# Redesigning a minibinder for a bacterial putative membrane protein

Our target is a putative membrane protein from bacteria.

Here is its sequence: MSKTTLMKCLLAAGLAWTTHAASAQANPGNKELVLNAVSALFVQRDVTALERYWDPGYIQHNPRMPNGTEFLRRFVSSLKPEARYEPGLVLESGEFVAVHGRYTGFAEKAMVAVDIFRVRNGKLVEHWDVVQEEVPADKTPSGNAMFPAR

And here is the starting binder: NLFDALGKNDESYQETYQAFQKFMDKVIRSSEGASEDEEEDLDFLRELFLNALATMDPETRQRLKDLLENTDDPEEVQDFLIDFMFQ

The two are predicted to dock like this:
Amino acid sequence: MSKTTLMKCLLAAGLAWTTHAASAQANPGNKELVLNAVSALFVQRDVTALERYWDPGYIQHNPRMPNGTEFLRRFVSSLKPEARYEPGLVLESGEFVAVHGRYTGFAEKAMVAVDIFRVRNGKLVEHWDVVQEEVPADKTPSGNAMFPAR
Amino acid sequence: NLFDALGKNDESYQETYQAFQKFMDKVIRSSEGASEDEEEDLDFLRELFLNALATMDPETRQRLKDLLENTDDPEEVQDFLIDFMFQ
């Protein structure tokens, strides 16, 4: 086996390894982006966050909300002063970010939710959620709180 | 007619939609001279209603219809629709 053939194999293997490792750690920016976006919009109630962080073609999968960002602007503008959003655990998988969070004063009952966002080109482009009424820990069979996850 | 053109033939849907129209007409008449903010609030209420109505079960539609027929307060109707949005 020639020395040239062995050297080509080692270089190819080394490059593939470093590329794979870098890709495995390459998405801390998406978590921060989504957390900054939902904090600006729902914690600070700054509707200008929609122009900064959301894609105007935003695709909505909540069964009672339309596509686009105009509904969110109207909804946030309508929130009562006591409404509070509390983001908690943030998880990332590829272009997806999930935020576990607590909503109080948005509706009659407090709610715990997971909001899932797709991020593309530095923007929030798509959203799914699941929402559950919060039950206090001392009223559950387990005695454990629904929020936060830590 | 408009309902046939939209394909909204469900009696529960049509009755609730008509109750909402009557409610909005009453509120609009009592708010003549209203500010732009009040008009924008009523426009948002209409959007909430339309977004919710198609996915609302008949029993919840009946509760909404009863509310619409027994209140003059748009905020009560908005609270109902926002509560429904998160169910």
């Amino acid at each position: 086996m020639s020395k040239t053939t062995l050297m080509k194999c080692l270089l190819a293997a080394g490059l593939a390894w470093t590329t794979h490792a870098a890709s495995a750690q390459a998405n801390p920016g998406n978590k921060e982006l989504v957390l900054n976006a939902v904090s600006a919009l729902f914690v600070q109630r700054d509707v200008t966050a929609l122009e900064r962080y959301w894609d105007p073609g935003y695709i909505q999968h909540n069964p009672r909300m339309p596509n686009g960002t105009e509904f969110l602007r109207r909804f946030v503008s309508s929130l009562k002063p006591e409404a509070r959003y509390e983001p908690g655990l943030v998880l990332e998988s590829g272009e997806f970010v999930a935020v576990h969070g607590r909503y109080t004063g948005f509706a009659e009952k407090a709610m715990v939710a997971v909001d899932i966002f797709r991020v593309r080109n530095g923007k929030l482009v798509e959203h799914w959620d699941v929402v559950q009424e919060e039950v206090p820990a001392d009223k559950t069979p387990s005695g454990n709180a629904m929020f936060p996850a830590r | 007619n408009l309902f046939d053109a939209l394909g909204k033939n469900d009696e529960s849907y049509q009755e609730t939609y008509q109750a909402f129209q009557k409610f909005m007409d009453k509120v609009i008449r009592s708010s003549e001279g209203a500010s732009e903010d009040e008009e924008e609030d009523l426009d948002f209420l209409r959007e909430l209603f339309l977004n919710a109505l198609a996915t609302m079960d008949p029993e919840t539609r009946q509760r909404l219809k009863d509310l619409l027929e027994n209140t003059d307060d748009p905020e009560e109707v908005q609270d109902f629709l926002i509560d429904f949005m998160f169910q």

Every structure and binding outcome that follows is a computer prediction, with nothing measured at the bench.

## 1. F44→Y + F84→E

If the binder acquires F44→Y + F84→E, the complex is predicted to be much less stable. In the parent, our best design so far, F44 nestles against target F71, R74, F75 and S78. Tyrosine loses both aromatic partners, perhaps because its hydroxyl suits that greasy surface poorly. Binder E84 also trades packing against target R64 for a backbone hydrogen bond, so either substitution could be responsible.

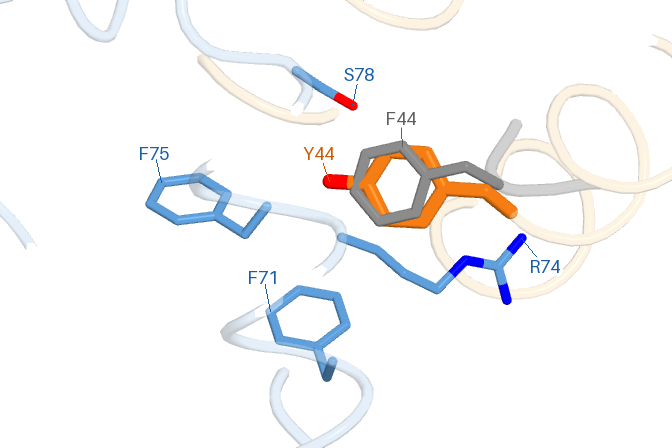
F44→Y beside target F71, R74, F75 and S78, with the old side chain gray, the new one orange and target residues blue. Only one of the repeated predictions is pictured each time, with dashes for its possible hydrogen bonds; the discussion ignores those that don't recur across predictions.

## 2. I82→R + F86→Y

Set against the parent, I82→R + F86→Y shows far inferior predicted binding. Both positions still touch target F75, while the arginine adds a hydrogen bond to the target's S78 backbone and the tyrosine reaches its V131. Added contacts can mislead: bringing polar groups onto a hydrophobic patch may cost more than they return.

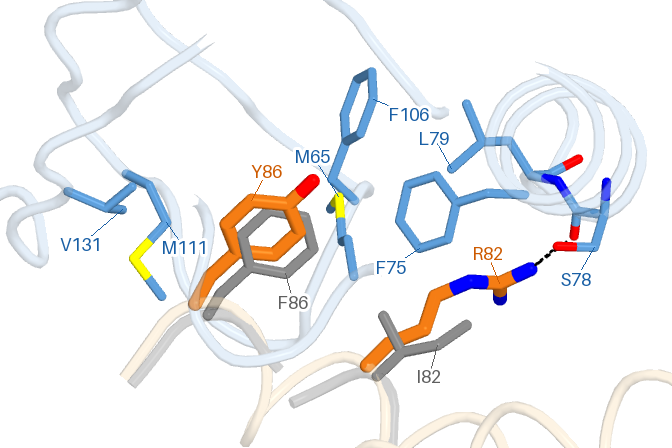
I82→R + F86→Y near target F75, S78, M111 and V131.

## 3. F44→N + E75→D

F44→N + E75→D is expected to lower affinity sharply. Asparagine hydrogen-bonds to target R74 but gives up F71, F75 and S78, and binder E47 loses its salt bridge to that arginine. Binder position 75 surrenders only a glancing touch on target K80, so the missing ring is my main suspect.

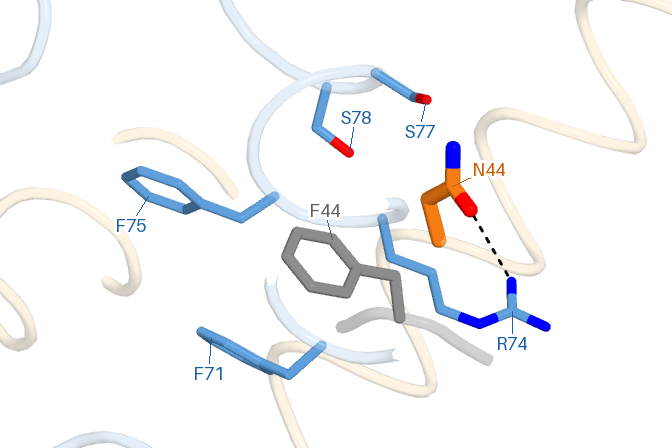
F44→N with target F71, R74, F75 and S78.

## 4. T55→W + Q78→M

In T55→W + Q78→M versus the parent, a large predicted advantage goes to the parent. Binder T55 hydrogen-bonds to target R64, and binder Q78 brushes target S78. Neither replacement finds a steady partner, so we seem to exchange a useful polar contact for idle bulk.

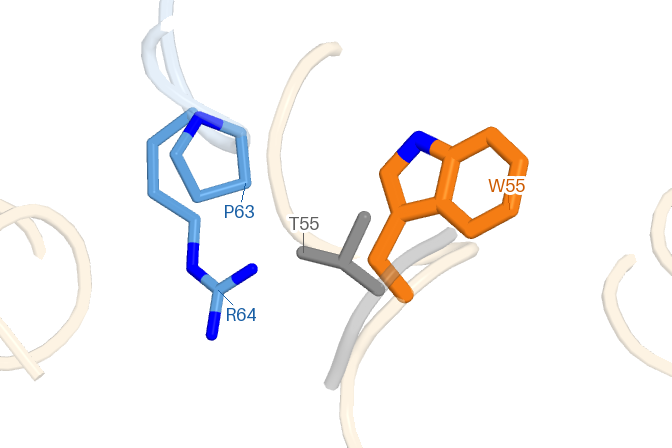
T55→W next to target P63 and R64.

## 5. E47→Q + E75→R

Give the binder E47→Q + E75→R, and the modelled complex is less stable. Binder E47 lies against target F71 and forms a salt bridge with R74, whereas neutral glutamine merely grazes the ring. The new arginine holds no steady contact. The lost charge pair is a plausible cause.

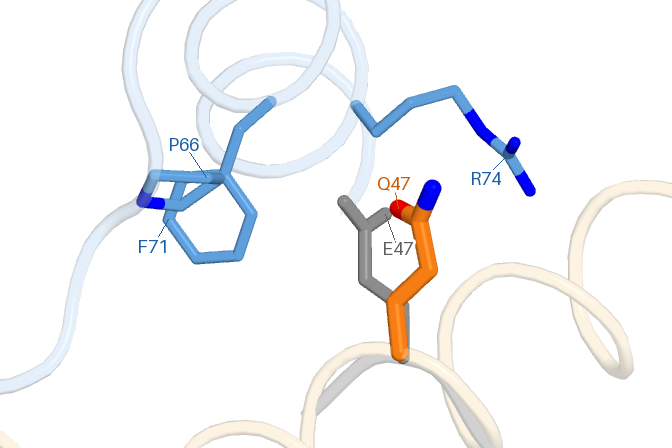
E47→Q alongside target P66, F71 and R74.

## 6. E75→D + Q78→L

The E75→D + Q78→L mutant falls far below the parent in computed binding. Faint contacts with target K80 and S78 disappear, while binder F84 gains a backbone hydrogen bond to target R64. These small changes do not explain so large a drop.

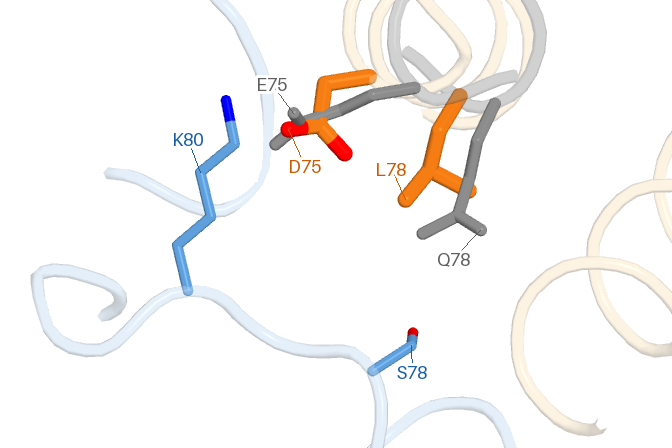
E75→D + Q78→L with target S78 and K80.

## 7. R61→F + Q78→Y

R61→F + Q78→Y is expected to raise affinity, and this mutant becomes the parent. Where glutamine only skims target S78, binder Y78 rests against it and makes hydrogen bonds, including to its backbone. Salt bridges also appear from binder E40 to target R74 and from binder E75 to target K80. Binder position 61 has no steady target contact before or after, which points to the tyrosine, although we never see it tested alone.

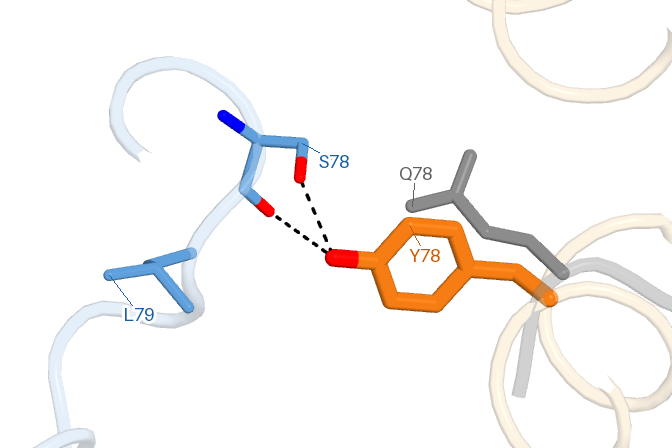
Q78→Y beside target S78 and L79.

## 8. E39→L + N51→V

Compare E39→L + N51→V with the new parent, and predicted binding favors the parent. Binder position 39 stays off the target. Valine replaces light touches on target R64, P66 and F71 with packing on R64 alone, and binder D83 slips off target A107. No clear cause emerges from these contacts.

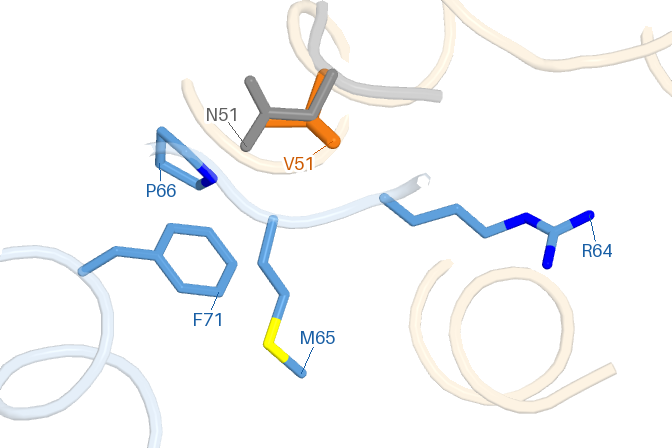
N51→V near target R64, M65, P66 and F71.

## 9. E40→L + E47→D

With E40→L + E47→D, we expect a less stable complex. Leucine cannot keep binder E40's salt bridge to target R74. Binder D47 keeps its own but, being one carbon shorter, no longer lies against target F71. Both charge and reach may matter here.

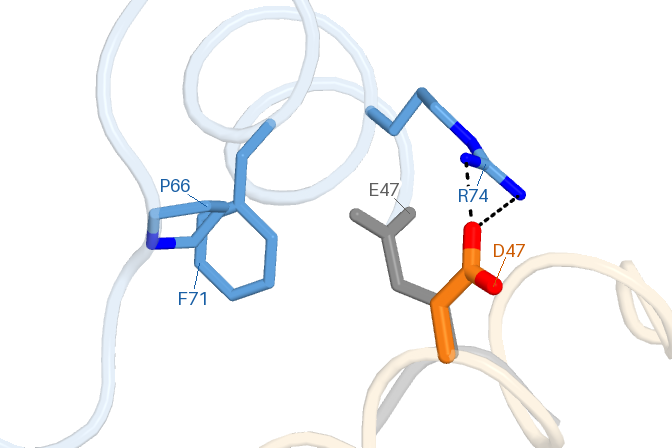
E47→D with target P66, F71 and R74.

## 10. F84→L + F86→Y

Next to the parent, F84→L + F86→Y has greatly inferior modelled binding. Leucine still leans on target R64. In this parent, binder F86 touches target M65, F75, M111 and V131, and tyrosine loses the first two. Both mutants carrying Y86 fare very poorly, suggesting an unwelcome hydroxyl, though each has a second substitution.

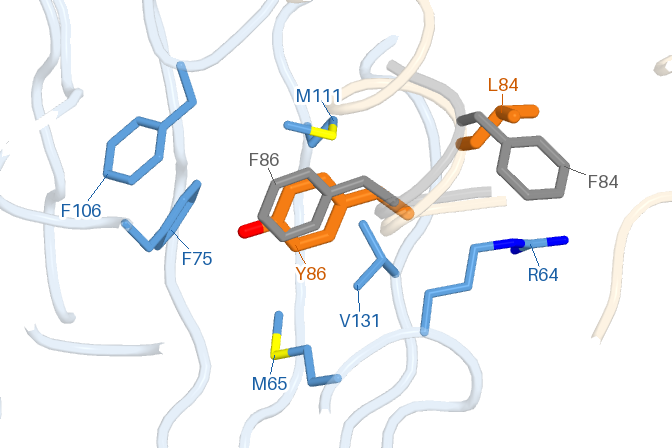
F84→L + F86→Y among target R64, M65, F75, M111 and V131.

## 11. D83→M + M85→N

D83→M + M85→N is predicted to reduce affinity. Binder M83 spreads across target A107, K109, M111 and E133, and the substitution removes a negative charge near target E108. But binder N85 keeps only target R64, abandoning the methionine's contacts with M65, F71 and F75. That central loss probably outweighs the gains at the edge.

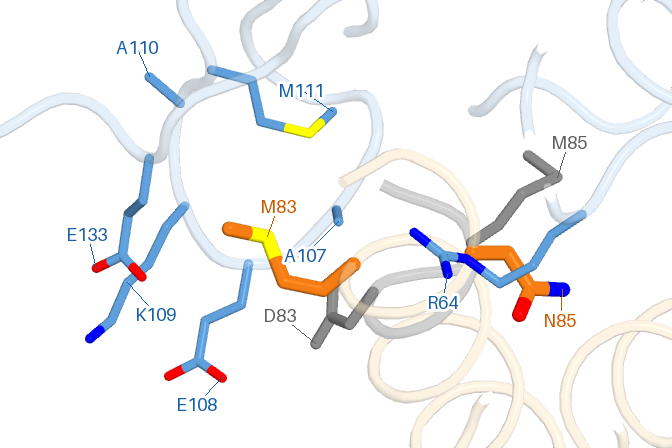
D83→M + M85→N with target R64, A107, E108, K109, M111 and E133.

## 12. S30→A + A54→M

S30→A + A54→M versus the parent is roughly a tie in predicted binding, and we keep the parent. Neither binder position steadily touches the target, before or after. Binder D83 loses its packing against target A107, which suggests that this contact is dispensable.

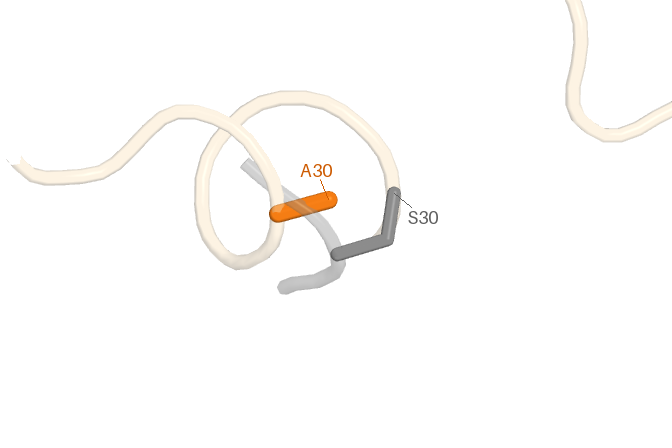
S30→A, with no target residue close enough to draw.

## 13. E47→D + F86→M

Should the binder take on E47→D + F86→M, the computed complex is less stable. Aspartate again loses target F71, and methionine leaves the phenylalanine's partners for target Y103, F106 and A107. The links from binder E40 to target R74 and binder T55 to target R64 also vanish. This mutant alone cannot tell us which loss matters most.

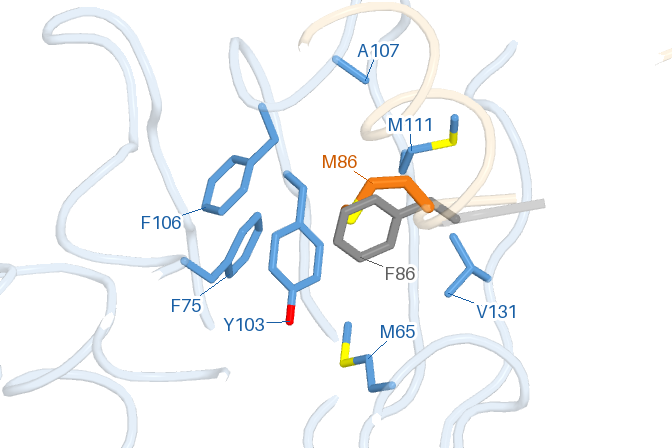
F86→M among target M65, F75, Y103, F106, A107 and M111.

## 14. E40→D + F86→I

Held up against the parent, E40→D + F86→I is far inferior in predicted binding. The shorter acid scarcely reaches target R74, losing the salt bridge. Isoleucine contacts target F106 and A107 in place of M65, F75, M111 and V131, so its short, branched shape may fail to fill the space the ring leaves.

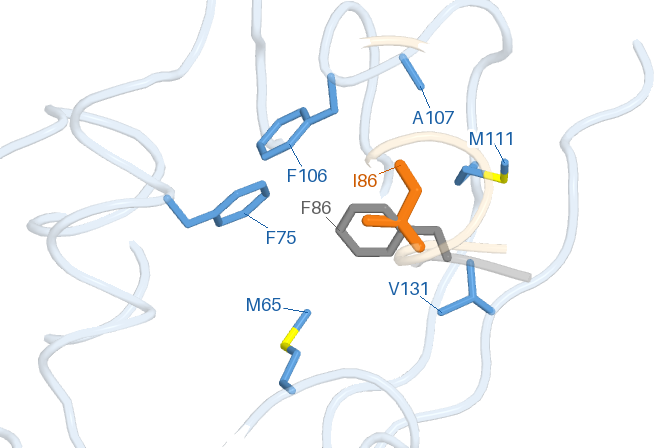
F86→I near target M65, F75, F106, A107, M111 and V131.

## 15. D41→E + I82→V

D41→E + I82→V is expected to increase affinity, and we carry both substitutions forward. Valine sits on target F75 and A107 just as isoleucine does, and binder position 41 has no steady target contact either way. Binder D83 even loses its hydrogen bond to the target's E108 backbone. The contacts leave this gain unexplained.

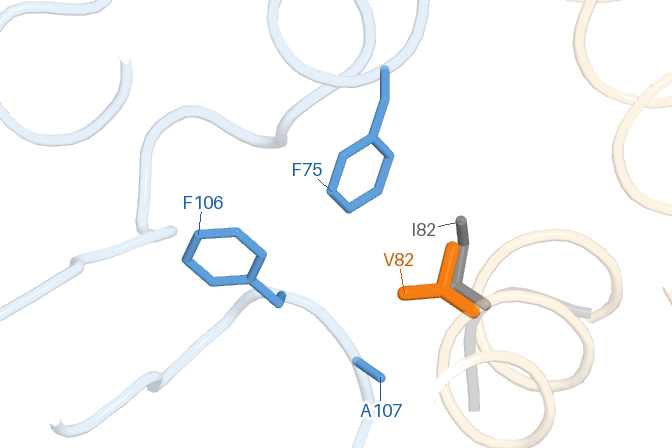
I82→V beside target F75, F106 and A107.

## 16. N9→K + F86→M

Between N9→K + F86→M and the parent, predicted binding is about even, so the parent stays. Binder position 9 lies in a loop without steady target contact. This time methionine keeps target M111 while reaching Y103 and F106, and binder D83 regains its hydrogen bond. A flexible hydrophobic chain can apparently replace the ring here. That casts suspicion on E47→D in mutant 13, although the parents differ.

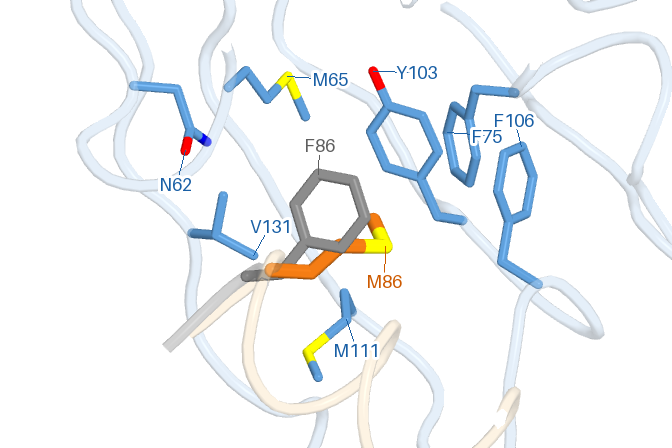
F86→M with target M65, F75, Y103, F106, M111 and V131.

## What this target wants from a binder

The best design is mutant 15, which carries D41→E + R61→F + Q78→Y + I82→V. It is predicted to bind better than the starting design, and its interface is modelled with confidence.

Here is its sequence: NLFDALGKNDESYQETYQAFQKFMDKVIRSSEGASEDEEEELDFLRELFLNALATMDPETFQRLKDLLENTDDPEEVYDFLVDFMFQ

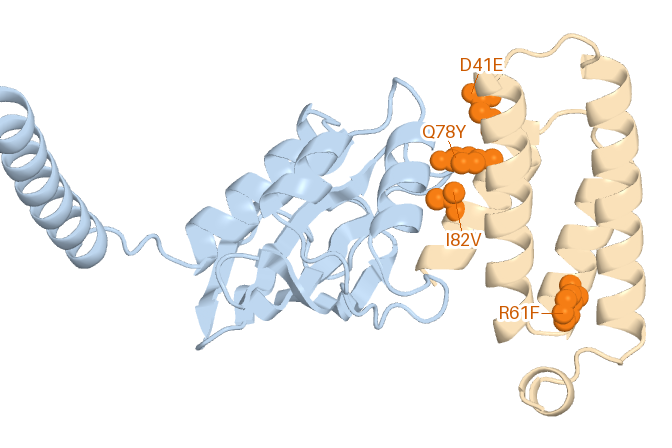
The whole final complex, with the target pale blue, the binder pale orange and side chains that differ from the start as orange spheres.

The predictions favor a hydrophobic center, built from the binder's third and fifth helices. Binder F44, L48, V82, M85 and F86 together cover target M65, F71, F75, A107, M111 and V131. The preferred side chains are phenylalanine at binder position 44, a compact hydrophobe at 82 and methionine at 85. Position 86 takes phenylalanine, with methionine tolerated in one setting.

Around that center, they favor polar groups with enough reach. Binder E40, D43 and E47 pair with target R74, and binder E75 and D79 pair with target K80. Binder Y78 hydrogen-bonds to target S78, while binder T55, F84 and Q87 hold target R64.

Since every mutant carries two substitutions, the warnings are inferences. Still, the predictions argue against polar groups in the center, even a tyrosine hydroxyl, against shortening or neutralizing the glutamates facing target R74, and against replacing the small hydrogen-bonding threonine at binder position 55 with a bulky ring.